User: The target is a DUF192 domain-containing protein: MISRLLRLAAFGFTLGVSFFTASLATNAGDDQTQLRTESLVVRSGDREHRFEVEVAENDRERARGLMFRQEMAAGHGMLFIFEGEGDRYFWMKNTPLPLDIIYISAAGRIVSIAADTTPFSEAAIPSGKPARYVLELNAGTSARLEINTGDVVSSPSMAAE

The starting minibinder is: MDEFERKWKLFHMLMKKLKEMGLDEEVEEIEFLLGNAFNESELEEMIEIAEEIIEEHEEEEEQ

In silico complex, binder last:
């Protein structure tokens, strides 16, 4: 709960600025490594749809998400992995890429889909039901491929737990 | 739901106040640390951080 507060050194006006600037410079120099990727499958009845997804599985990777990303290949996406199942929220802050936001239960079933999100919107988009994973695809993908709530999602990372 | 919406409105009001105080970089840091995907507990943490920054800045301005 408080780990983000400790990393900010919460009361430092100067420290907050210095931390942010130093962190960006250090990360830019060390952060040439892309997020790992894996194959992810969405099963809709008899049909399977395969995506190559970047995996965000710790606080830092999830915080960055698709922020500032200008484009993403049609067969690609991002899989957010949380340590537990719970209510989730998403917003499009700093996100120019229009997205479909797919919330997925711990059991690997789609519980809700927020289709065709608005770039840069500051509205919160709730999962509506507990989710452990979030899958982000280019806007329009879920409609075009007829991906719906109840469909099954699987990947190596989801199979591990 | 009503409780999340209250906190969400409070969060945006605090971000607006920080901008009015000239603390735009702090707003950027807080919004980045909240991230694109979050839970209510993480939102509560960002609200607390924003409130603490406002209090510290106002105390420094008075001195």
């Amino acid at each position: 709960m408080i780990s983000r507060l400790l990393r900010l050194a919460a009361f430092g006006f100067t420290l907050g600025v210095s931390f942010f600037t130093a962190s960006l410079a250090t990360n830019a120099g060390d952060d040439q490594t892309q997020l790992r990727t894996e194959s992810l499958v969405v099963r809709s009845g008899d049909r399977e749809h395969r995506f190559e997804v970047e995996v965000a599985e710790n606080d830092r990777e999830r915080a960055r998400g698709l922020m500032f990303r200008q484009e993403m290949a049609a067969g690609h996406g991002m899989l957010f992995i949380f340590e537990g199942e719970g209510d989730r929220y998403f917003w499009m802050k700093n996100t120019p890429l229009p997205l479909d936001i797919i919330y997925i239960s711990a059991a690997g079933r789609i519980v809700s889909i927020a289709a065709d999100t608005t770039p840069f919107s500051e509205a919160a988009i709730p999962s509506g039901k507990p989710a452990r994973y979030v899958l982000e695809l280019n806007a329009g993908t879920s409609a075009r491929l007829e991906i719906n709530t109840g469909d099954v999602v699987s990947s190596p990372s989801m199979a591990a737990e | 739901m009503d409780e999340f919406e209250r906190k969400w409105k409070l969060f945006h009001m605090l971000m607006k106040k920080l901008k009015e105080m000239g603390l735009d970089e702090e707003v950027e840091e807080i919004e980045f640390l909240l991230g694109n995907a979050f839970n209510e507990s993480e939102l509560e943490e960002m609200i607390e951080i924003a409130e603490e920054i406002i209090e510290e800045h106002e105390e420094e301005e008075e001195q």

Where do they meet?

Advisor: Mainly along the target loop from Tyr89 to Lys93, with target Glu122 and Ala124 nearby. The binder's first two helices gather around target Trp91, and the loop before its third helix pairs with the target backbone. All structures and outcomes here are computed, so experiments might show something different.

User: The first step swaps binder glutamate 25 to tyrosine and histidine 57 to leucine, helix positions without steady target contacts. Does that favour binding or disfavour it?

Advisor: Neither, the predictions suggest. The pose shifts, but neither new side chain engages the target. The starting design stays.

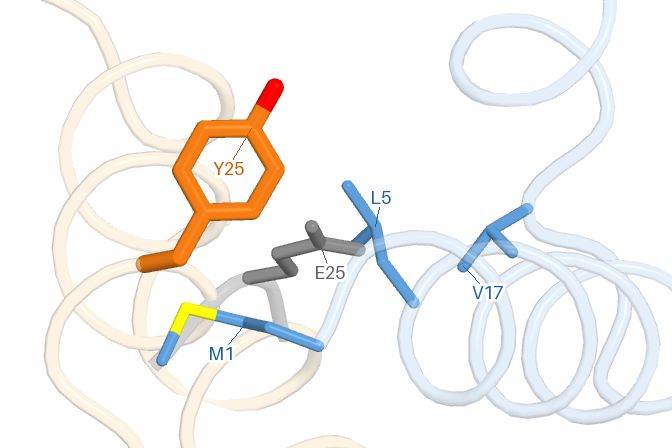
Glutamate 25 to tyrosine near target Met1, Leu5 and Val17, with the old side chain gray, the new orange and the target blue. Dashes in these pictures mark polar contacts in a single prediction; the text follows the consensus of the predictions, so the two can differ.

User: Any benefit from leucine 34 to alanine with asparagine 36 to tryptophan? Leu34, in helix 2, rests on target Trp91. Loop residue Asn36 touches target Met67 and Phe90 and hydrogen-bonds to Trp91, Lys93 and Thr95.

Advisor: None. They are a large predicted liability. No reliable pose emerges, so the new contacts are unknown, though tryptophan may be too bulky for this loop.

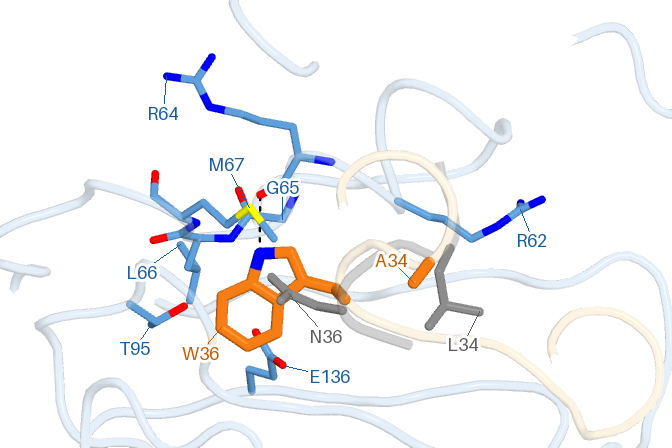
Asparagine 36 to tryptophan and leucine 34 to alanine, near target Met67 and Thr95.

User: Would the binder lose grip with leucine 34 to glutamate, glutamate 40 to methionine, serine 41 to arginine and glutamate 52 to tyrosine? The last three, in helix 3, at most graze the target.

Advisor: Yes, its predicted grip loosens. The pose shifts, position 34 leaves target Trp91, and binder Asn36 trades hydrogen bonds to target Trp91 and Lys93 for Arg62 and Ala63. Replacing a greasy contact with a charge may contribute.

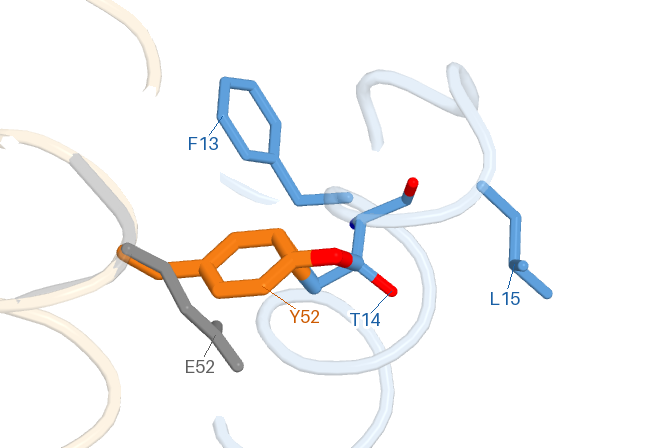
Glutamate 52 to tyrosine near target Phe13 and Leu15, with the old binder overlaid on the new pose.

User: What happens with glutamate 26 to aspartate, phenylalanine 32 to leucine, asparagine 39 to isoleucine and isoleucine 53 to valine? Phe32, in helix 2, lies against target Arg64 and Met67, while loop residue Asn39 brushes target Asp87 through Tyr89. The others have no steady partner.

Advisor: Predicted binding improves, making this the best design so far. Binder Asp26 forms a salt bridge with target Arg4, which binder Val53 also touches. Leu32 meets target Phe68, and Ile39 settles against target Phe82 and Arg88. The charge pair and added nonpolar contact may both help, but no swap can be singled out.

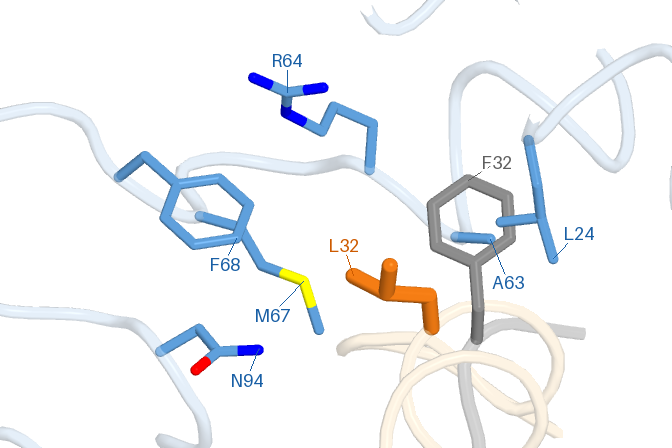
Phenylalanine 32 to leucine near target Arg64, Met67 and Phe68.

User: On that design, do leucine 33 to isoleucine and histidine 57 to tyrosine favour binding or disfavour it? Leu33, in helix 2, contacts target Phe20 and Leu24, and His57 grazes target Arg4.

Advisor: Neither, as modelled, so they are dropped. Ile33 meets target Phe19 and Phe20, and Tyr57 leans on target Arg4. Binder Asp26 exchanges its salt bridge for hydrogen bonds to the target backbone, perhaps an even trade.

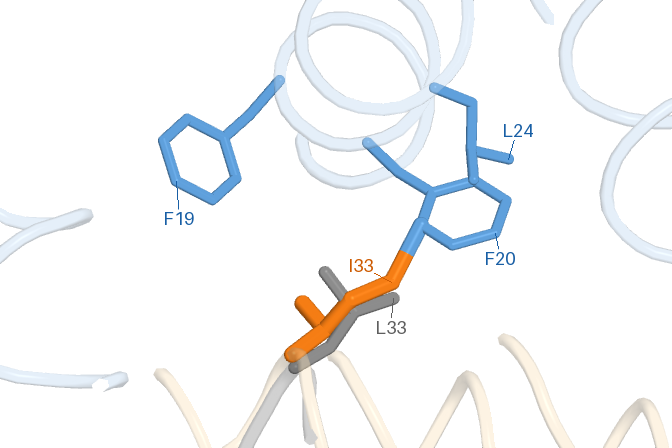
Leucine 33 to isoleucine near target Phe19, Phe20 and Leu24.

User: Any benefit from tryptophan 8 to tyrosine with asparagine 36 to leucine? Trp8, in helix 1, touches target Trp91 and Ala124 and bonds to Glu122's backbone. Asn36 holds a web of hydrogen bonds.

Advisor: None, and the predicted loss is large. Tyr8 preserves tryptophan's contacts. Leu36 keeps backbone pairing with target Ala63 and Trp91, but its side chain cannot hydrogen-bond, a plausible cost.

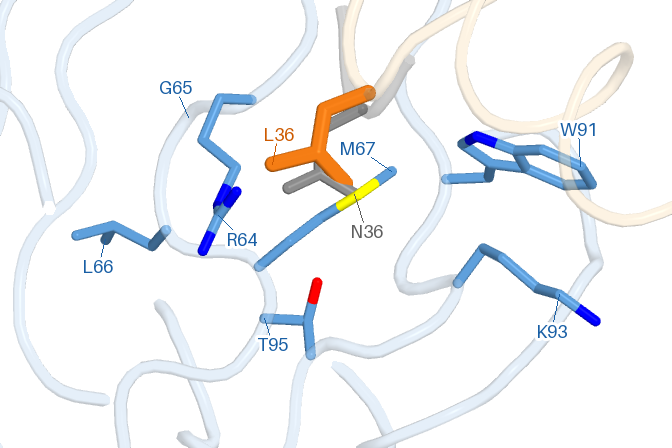
Asparagine 36 to leucine near target Met67, Trp91 and Lys93.

User: Would it lose grip with phenylalanine 11 to glutamine, glycine 35 to valine, glutamate 48 to methionine and isoleucine 49 to tryptophan? Gly35's backbone bonds to target Trp91, Ile49 contacts target Phe20, and the others only skim the surface.

Advisor: Yes, the modelled grip loosens greatly, with no trustworthy pose to explain why. Crowding at binder position 35 or 49 is one guess.

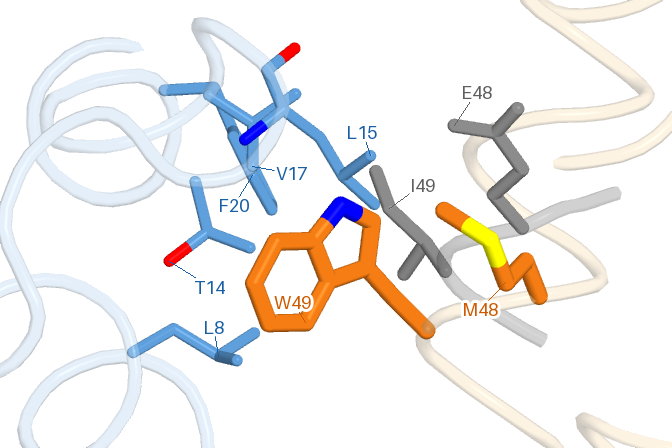
Isoleucine 49 to tryptophan and glutamate 48 to methionine, overlaid on the earlier pose near target Leu15 and Phe20.

User: What happens with alanine 37 to glycine and glutamate 56 to aspartate? Loop residue Ala37 sits against target Phe80 and Phe90, and Glu56, in helix 3, pairs with target Arg7.

Advisor: Computed binding improves, and this becomes the best design so far. Asp56 keeps the salt bridge, while Gly37's backbone bonds to target Arg88 and Tyr89. In the shifted pose, binder Leu32 moves to target Ala63, and binder Leu34 and Gly35 lose their hold on target Trp91. Glycine's flexibility may let the loop fit more closely, though the swaps aren't tested separately.

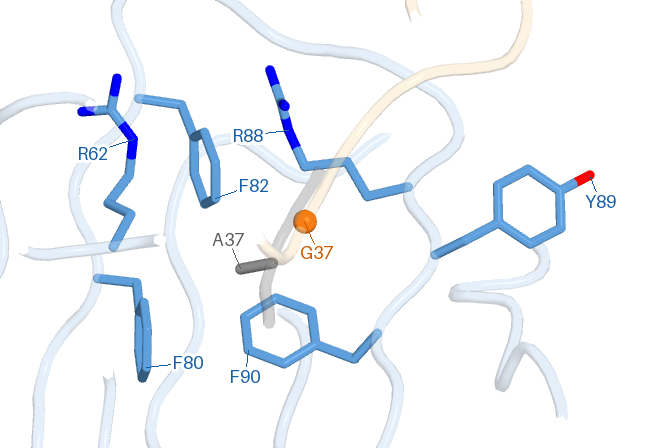
Alanine 37 to glycine near target Arg88, Tyr89 and Phe90.

User: From there, any benefit from histidine 12 to tyrosine, glutamate 25 to glutamine, leucine 33 to tyrosine and glutamate 52 to isoleucine? His12 contacts target Trp91 and Glu122, Glu52 contacts target Phe11, and the others lack steady partners.

Advisor: None. They are a predicted liability. Tyr33 reaches target Phe20, but the other new residues make only glancing contact. Lost packing at binder positions 12 and 52 may outweigh the gain.

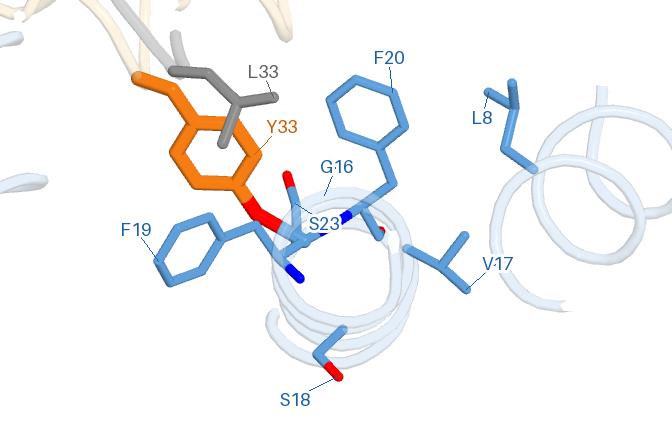
Leucine 33 to tyrosine near target Phe19 and Phe20.

User: Do glutamate 31 to lysine and leucine 33 to isoleucine favour binding or disfavour it? Glu31, in helix 2, lies on target Trp91 and forms a salt bridge with Lys93.

Advisor: They strongly disfavour it in the predictions. Lys31 pairs with target Glu122 instead, and Ile33 finds no partner. The pose shifts, costing binder Trp8 its hydrogen bond and His12 its contact with target Trp91. Repulsion from target Lys93 may drive this.

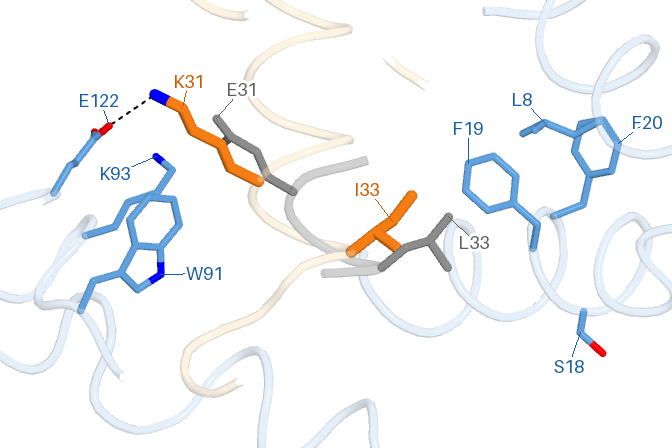
Glutamate 31 to lysine and leucine 33 to isoleucine, near target Phe20, Lys93 and Glu122.

User: Would it lose grip with leucine 33 to isoleucine and asparagine 36 to histidine? Asn36 now rests on target Phe90 and bonds to Trp91's backbone.

Advisor: Yes, its grip is expected to loosen. Ile33 makes little contact, while His36 bonds to the backbone of target Arg62 and Ala63 instead. The larger ring may draw the loop out of place.

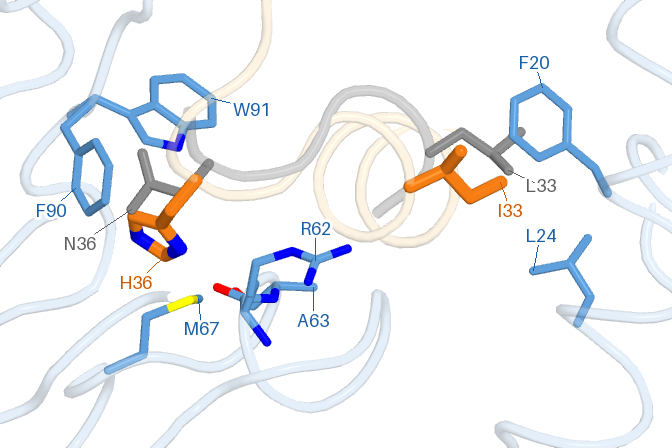
Asparagine 36 to histidine and leucine 33 to isoleucine, near target Leu24, Arg62 and Ala63.

User: What happens with glutamate 31 to lysine, glutamate 45 to aspartate, isoleucine 49 to methionine and glutamate 60 to threonine? Glu31 pairs with target Lys93, Ile49 and more faintly Glu45 touch target Phe13, and Glu60 is free.

Advisor: Predicted binding gets much weaker. Lys31 again turns to target Glu122, and both contacts with target Phe13 vanish. Seeing the same rearrangement with different companion swaps points toward the charge reversal.

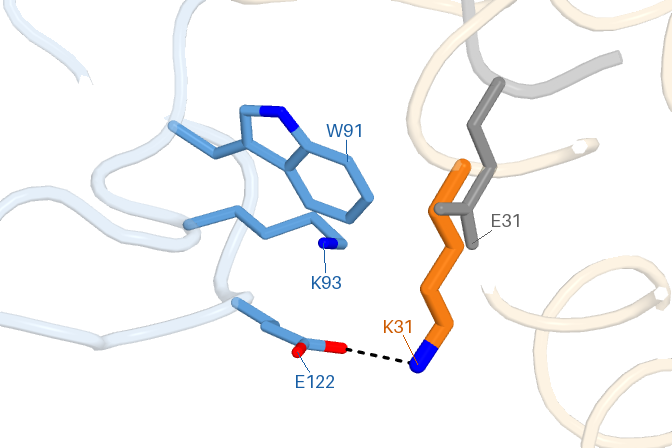
Glutamate 31 to lysine near target Trp91, Lys93 and Glu122.

User: On this design, do tryptophan 8 to tyrosine and asparagine 36 to leucine favour binding or disfavour it? Both old residues engage target Trp91.

Advisor: They disfavour it, as modelled. Tyr8 retains the main contacts, and Leu36 nestles among target Arg62, Phe80, Phe90 and Trp91. Extra packing apparently cannot replace asparagine's hydrogen bond, although the smaller ring at position 8 may also matter.

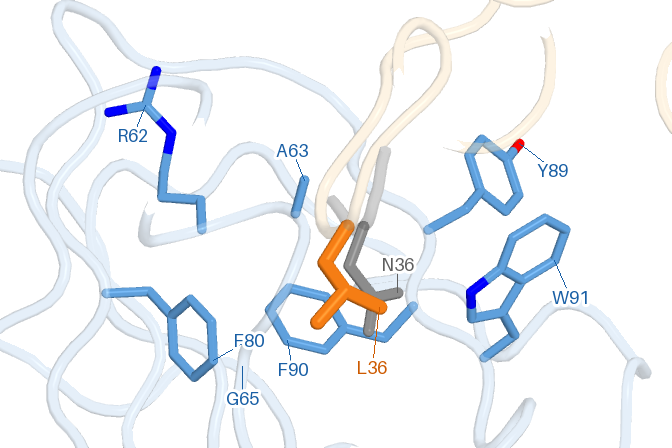
Asparagine 36 to leucine near target Phe80, Phe90 and Trp91.

User: Any benefit from leucine 33 to methionine, asparagine 36 to aspartate, glutamate 48 to glutamine and glutamate 52 to tyrosine? Only Asn36 and Glu52 have steady partners, including target Trp91 and Phe11 respectively.

Advisor: None. Predicted binding falls, even though Met33 gains target Leu5 and Phe20, and Tyr52 gains target Leu8 and Phe13. Asp36 loses the bond to target Trp91, probably because aspartate has asparagine's shape without its hydrogen-bond donor.

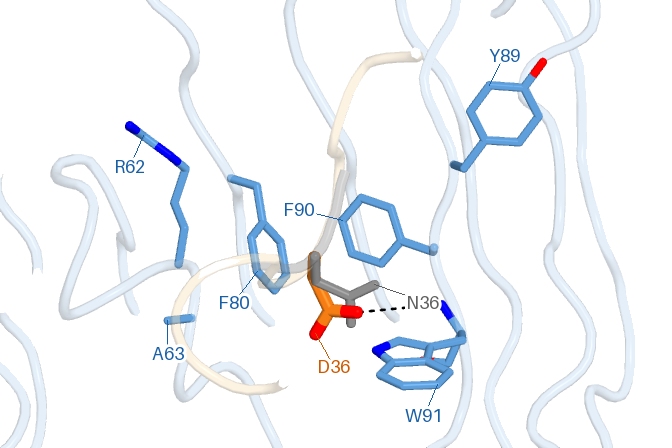
Asparagine 36 to aspartate near target Phe90 and Trp91.

User: Would it lose grip with aspartate 26 to glutamate, leucine 33 to isoleucine, glycine 35 to isoleucine and glutamate 45 to glycine? Asp26 pairs with target Arg4, and the rest touch lightly at most.

Advisor: Yes, the computed grip loosens sharply. The salt bridge disappears, Ile35 merely brushes the target, and binder Asn36 loses its bond to target Trp91. A branched residue may distort the loop, and glycine may destabilise helix 3.

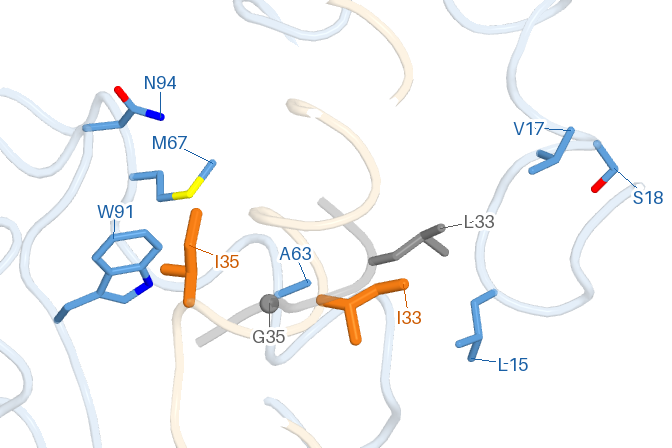
Leucine 33 to isoleucine and glycine 35 to isoleucine, near target Ala63, Met67 and Trp91.

User: What happens with asparagine 36 to lysine, phenylalanine 38 to threonine, glutamate 45 to lysine and glutamate 52 to threonine? Loop residue Phe38 both leans on and pairs backbones with target Tyr89. The others touch target Phe90, Phe13 and Phe11 respectively.

Advisor: Modelled binding gets weaker. Lys36 gains a salt bridge to target Glu136 but drops the Trp91 bond. Thr38 keeps only the backbone pairing, and the other two disengage. Those losses seem to outweigh the new charge pair.

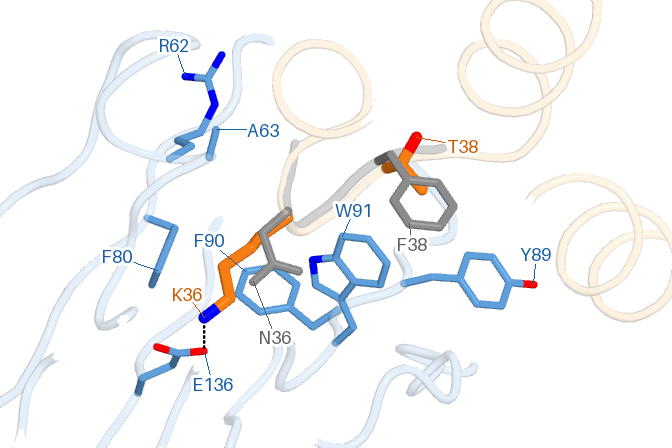
Asparagine 36 to lysine and phenylalanine 38 to threonine, near target Tyr89 and Glu136.

User: Do valine 53 to tyrosine and glutamate 60 to tyrosine favour binding or disfavour it? In helix 3, Val53 skims target Leu8 and Glu60 has no partner.

Advisor: Neither, by prediction, so they aren't kept. Tyr53 only grazes target Arg4 and Tyr60 stays free, so the rings appear to add little interface.

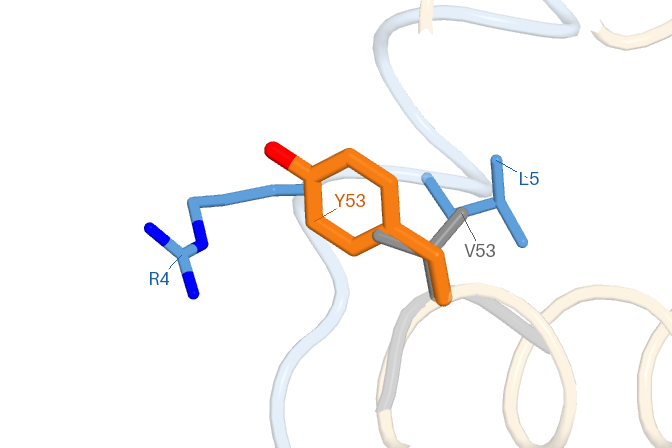
Valine 53 to tyrosine near target Arg4 and Leu5, with the old binder overlaid on the new pose.

User: Any benefit from glycine 37 to aspartate with isoleucine 39 to asparagine? Gly37 bonds to target Arg88 and Tyr89, and Ile39 covers target Gly86 and Arg88.

Advisor: None. They are a predicted liability. Asp37 forms a salt bridge with target Arg88, but glycine's backbone bonds go and Asn39 hardly makes contact. Binder Trp8 and Asn36 also lose hydrogen bonds, suggesting a poorer overall fit.

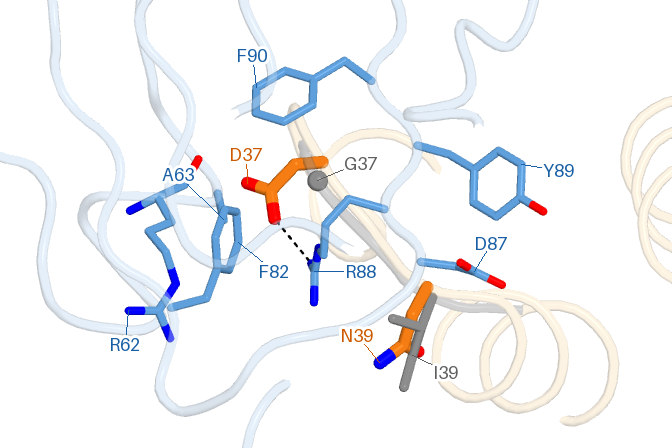
Glycine 37 to aspartate and isoleucine 39 to asparagine, near target Arg88 and Tyr89.

User: Would it lose grip with tryptophan 8 to tyrosine and asparagine 36 to histidine, both at positions touching target Trp91?

Advisor: Yes, its predicted grip loosens greatly. Tyr8 keeps similar contacts, while His36 again bonds to target Arg62 and Ala63. The loss exceeds that of His36 with Ile33, hinting that Tyr8 carries a cost its contacts don't explain.

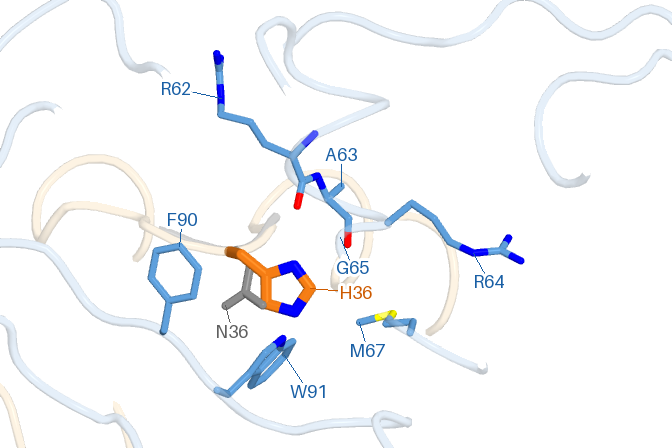
Asparagine 36 to histidine near target Arg62, Ala63 and Trp91.

User: Which design is best overall?

Advisor: The one combining glutamate 26 to aspartate, phenylalanine 32 to leucine, alanine 37 to glycine, asparagine 39 to isoleucine, isoleucine 53 to valine and glutamate 56 to aspartate. Its interface is confidently modelled, and it is predicted to bind far better than the start.

Its sequence is: MDEFERKWKLFHMLMKKLKEMGLDEDVEEIELLLGNGFIESELEEMIEIAEEVIEDHEEEEEQ

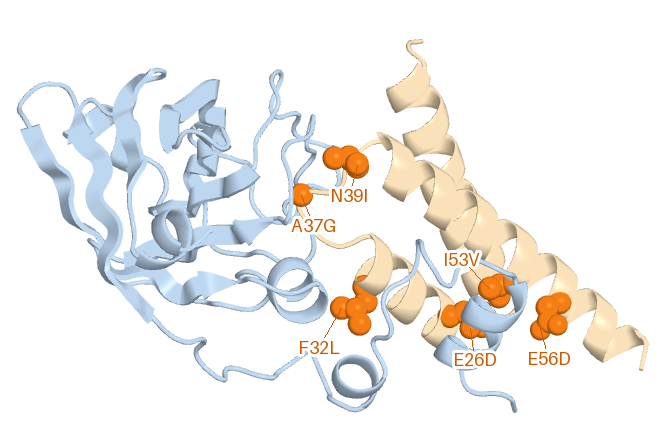
The final complex, with the target pale blue, the binder pale orange and changed side chains as orange spheres.

User: What does this target want from a binder?

Advisor: The predictions favour a binder loop that hydrogen-bonds along target Arg88 to Trp91, with asparagine's amide at 36, glycines at 35 and 37, an aromatic ring at 38 and a nonpolar side chain at 39. Binder Phe4, Trp8 and His12 supply rings for the patch around target Tyr89 and Trp91, and binder Ile49 covers target Phe13. Acidic residues at binder positions 26, 31 and 56 match target Arg4, Lys93 and Arg7.

Because the swaps come in groups, these individual roles are inferences. Still, the predictions argue against a positive charge at 31, replacing Asn36, enlarging the loop glycines, or buying extra packing at the expense of the loop's hydrogen bonds.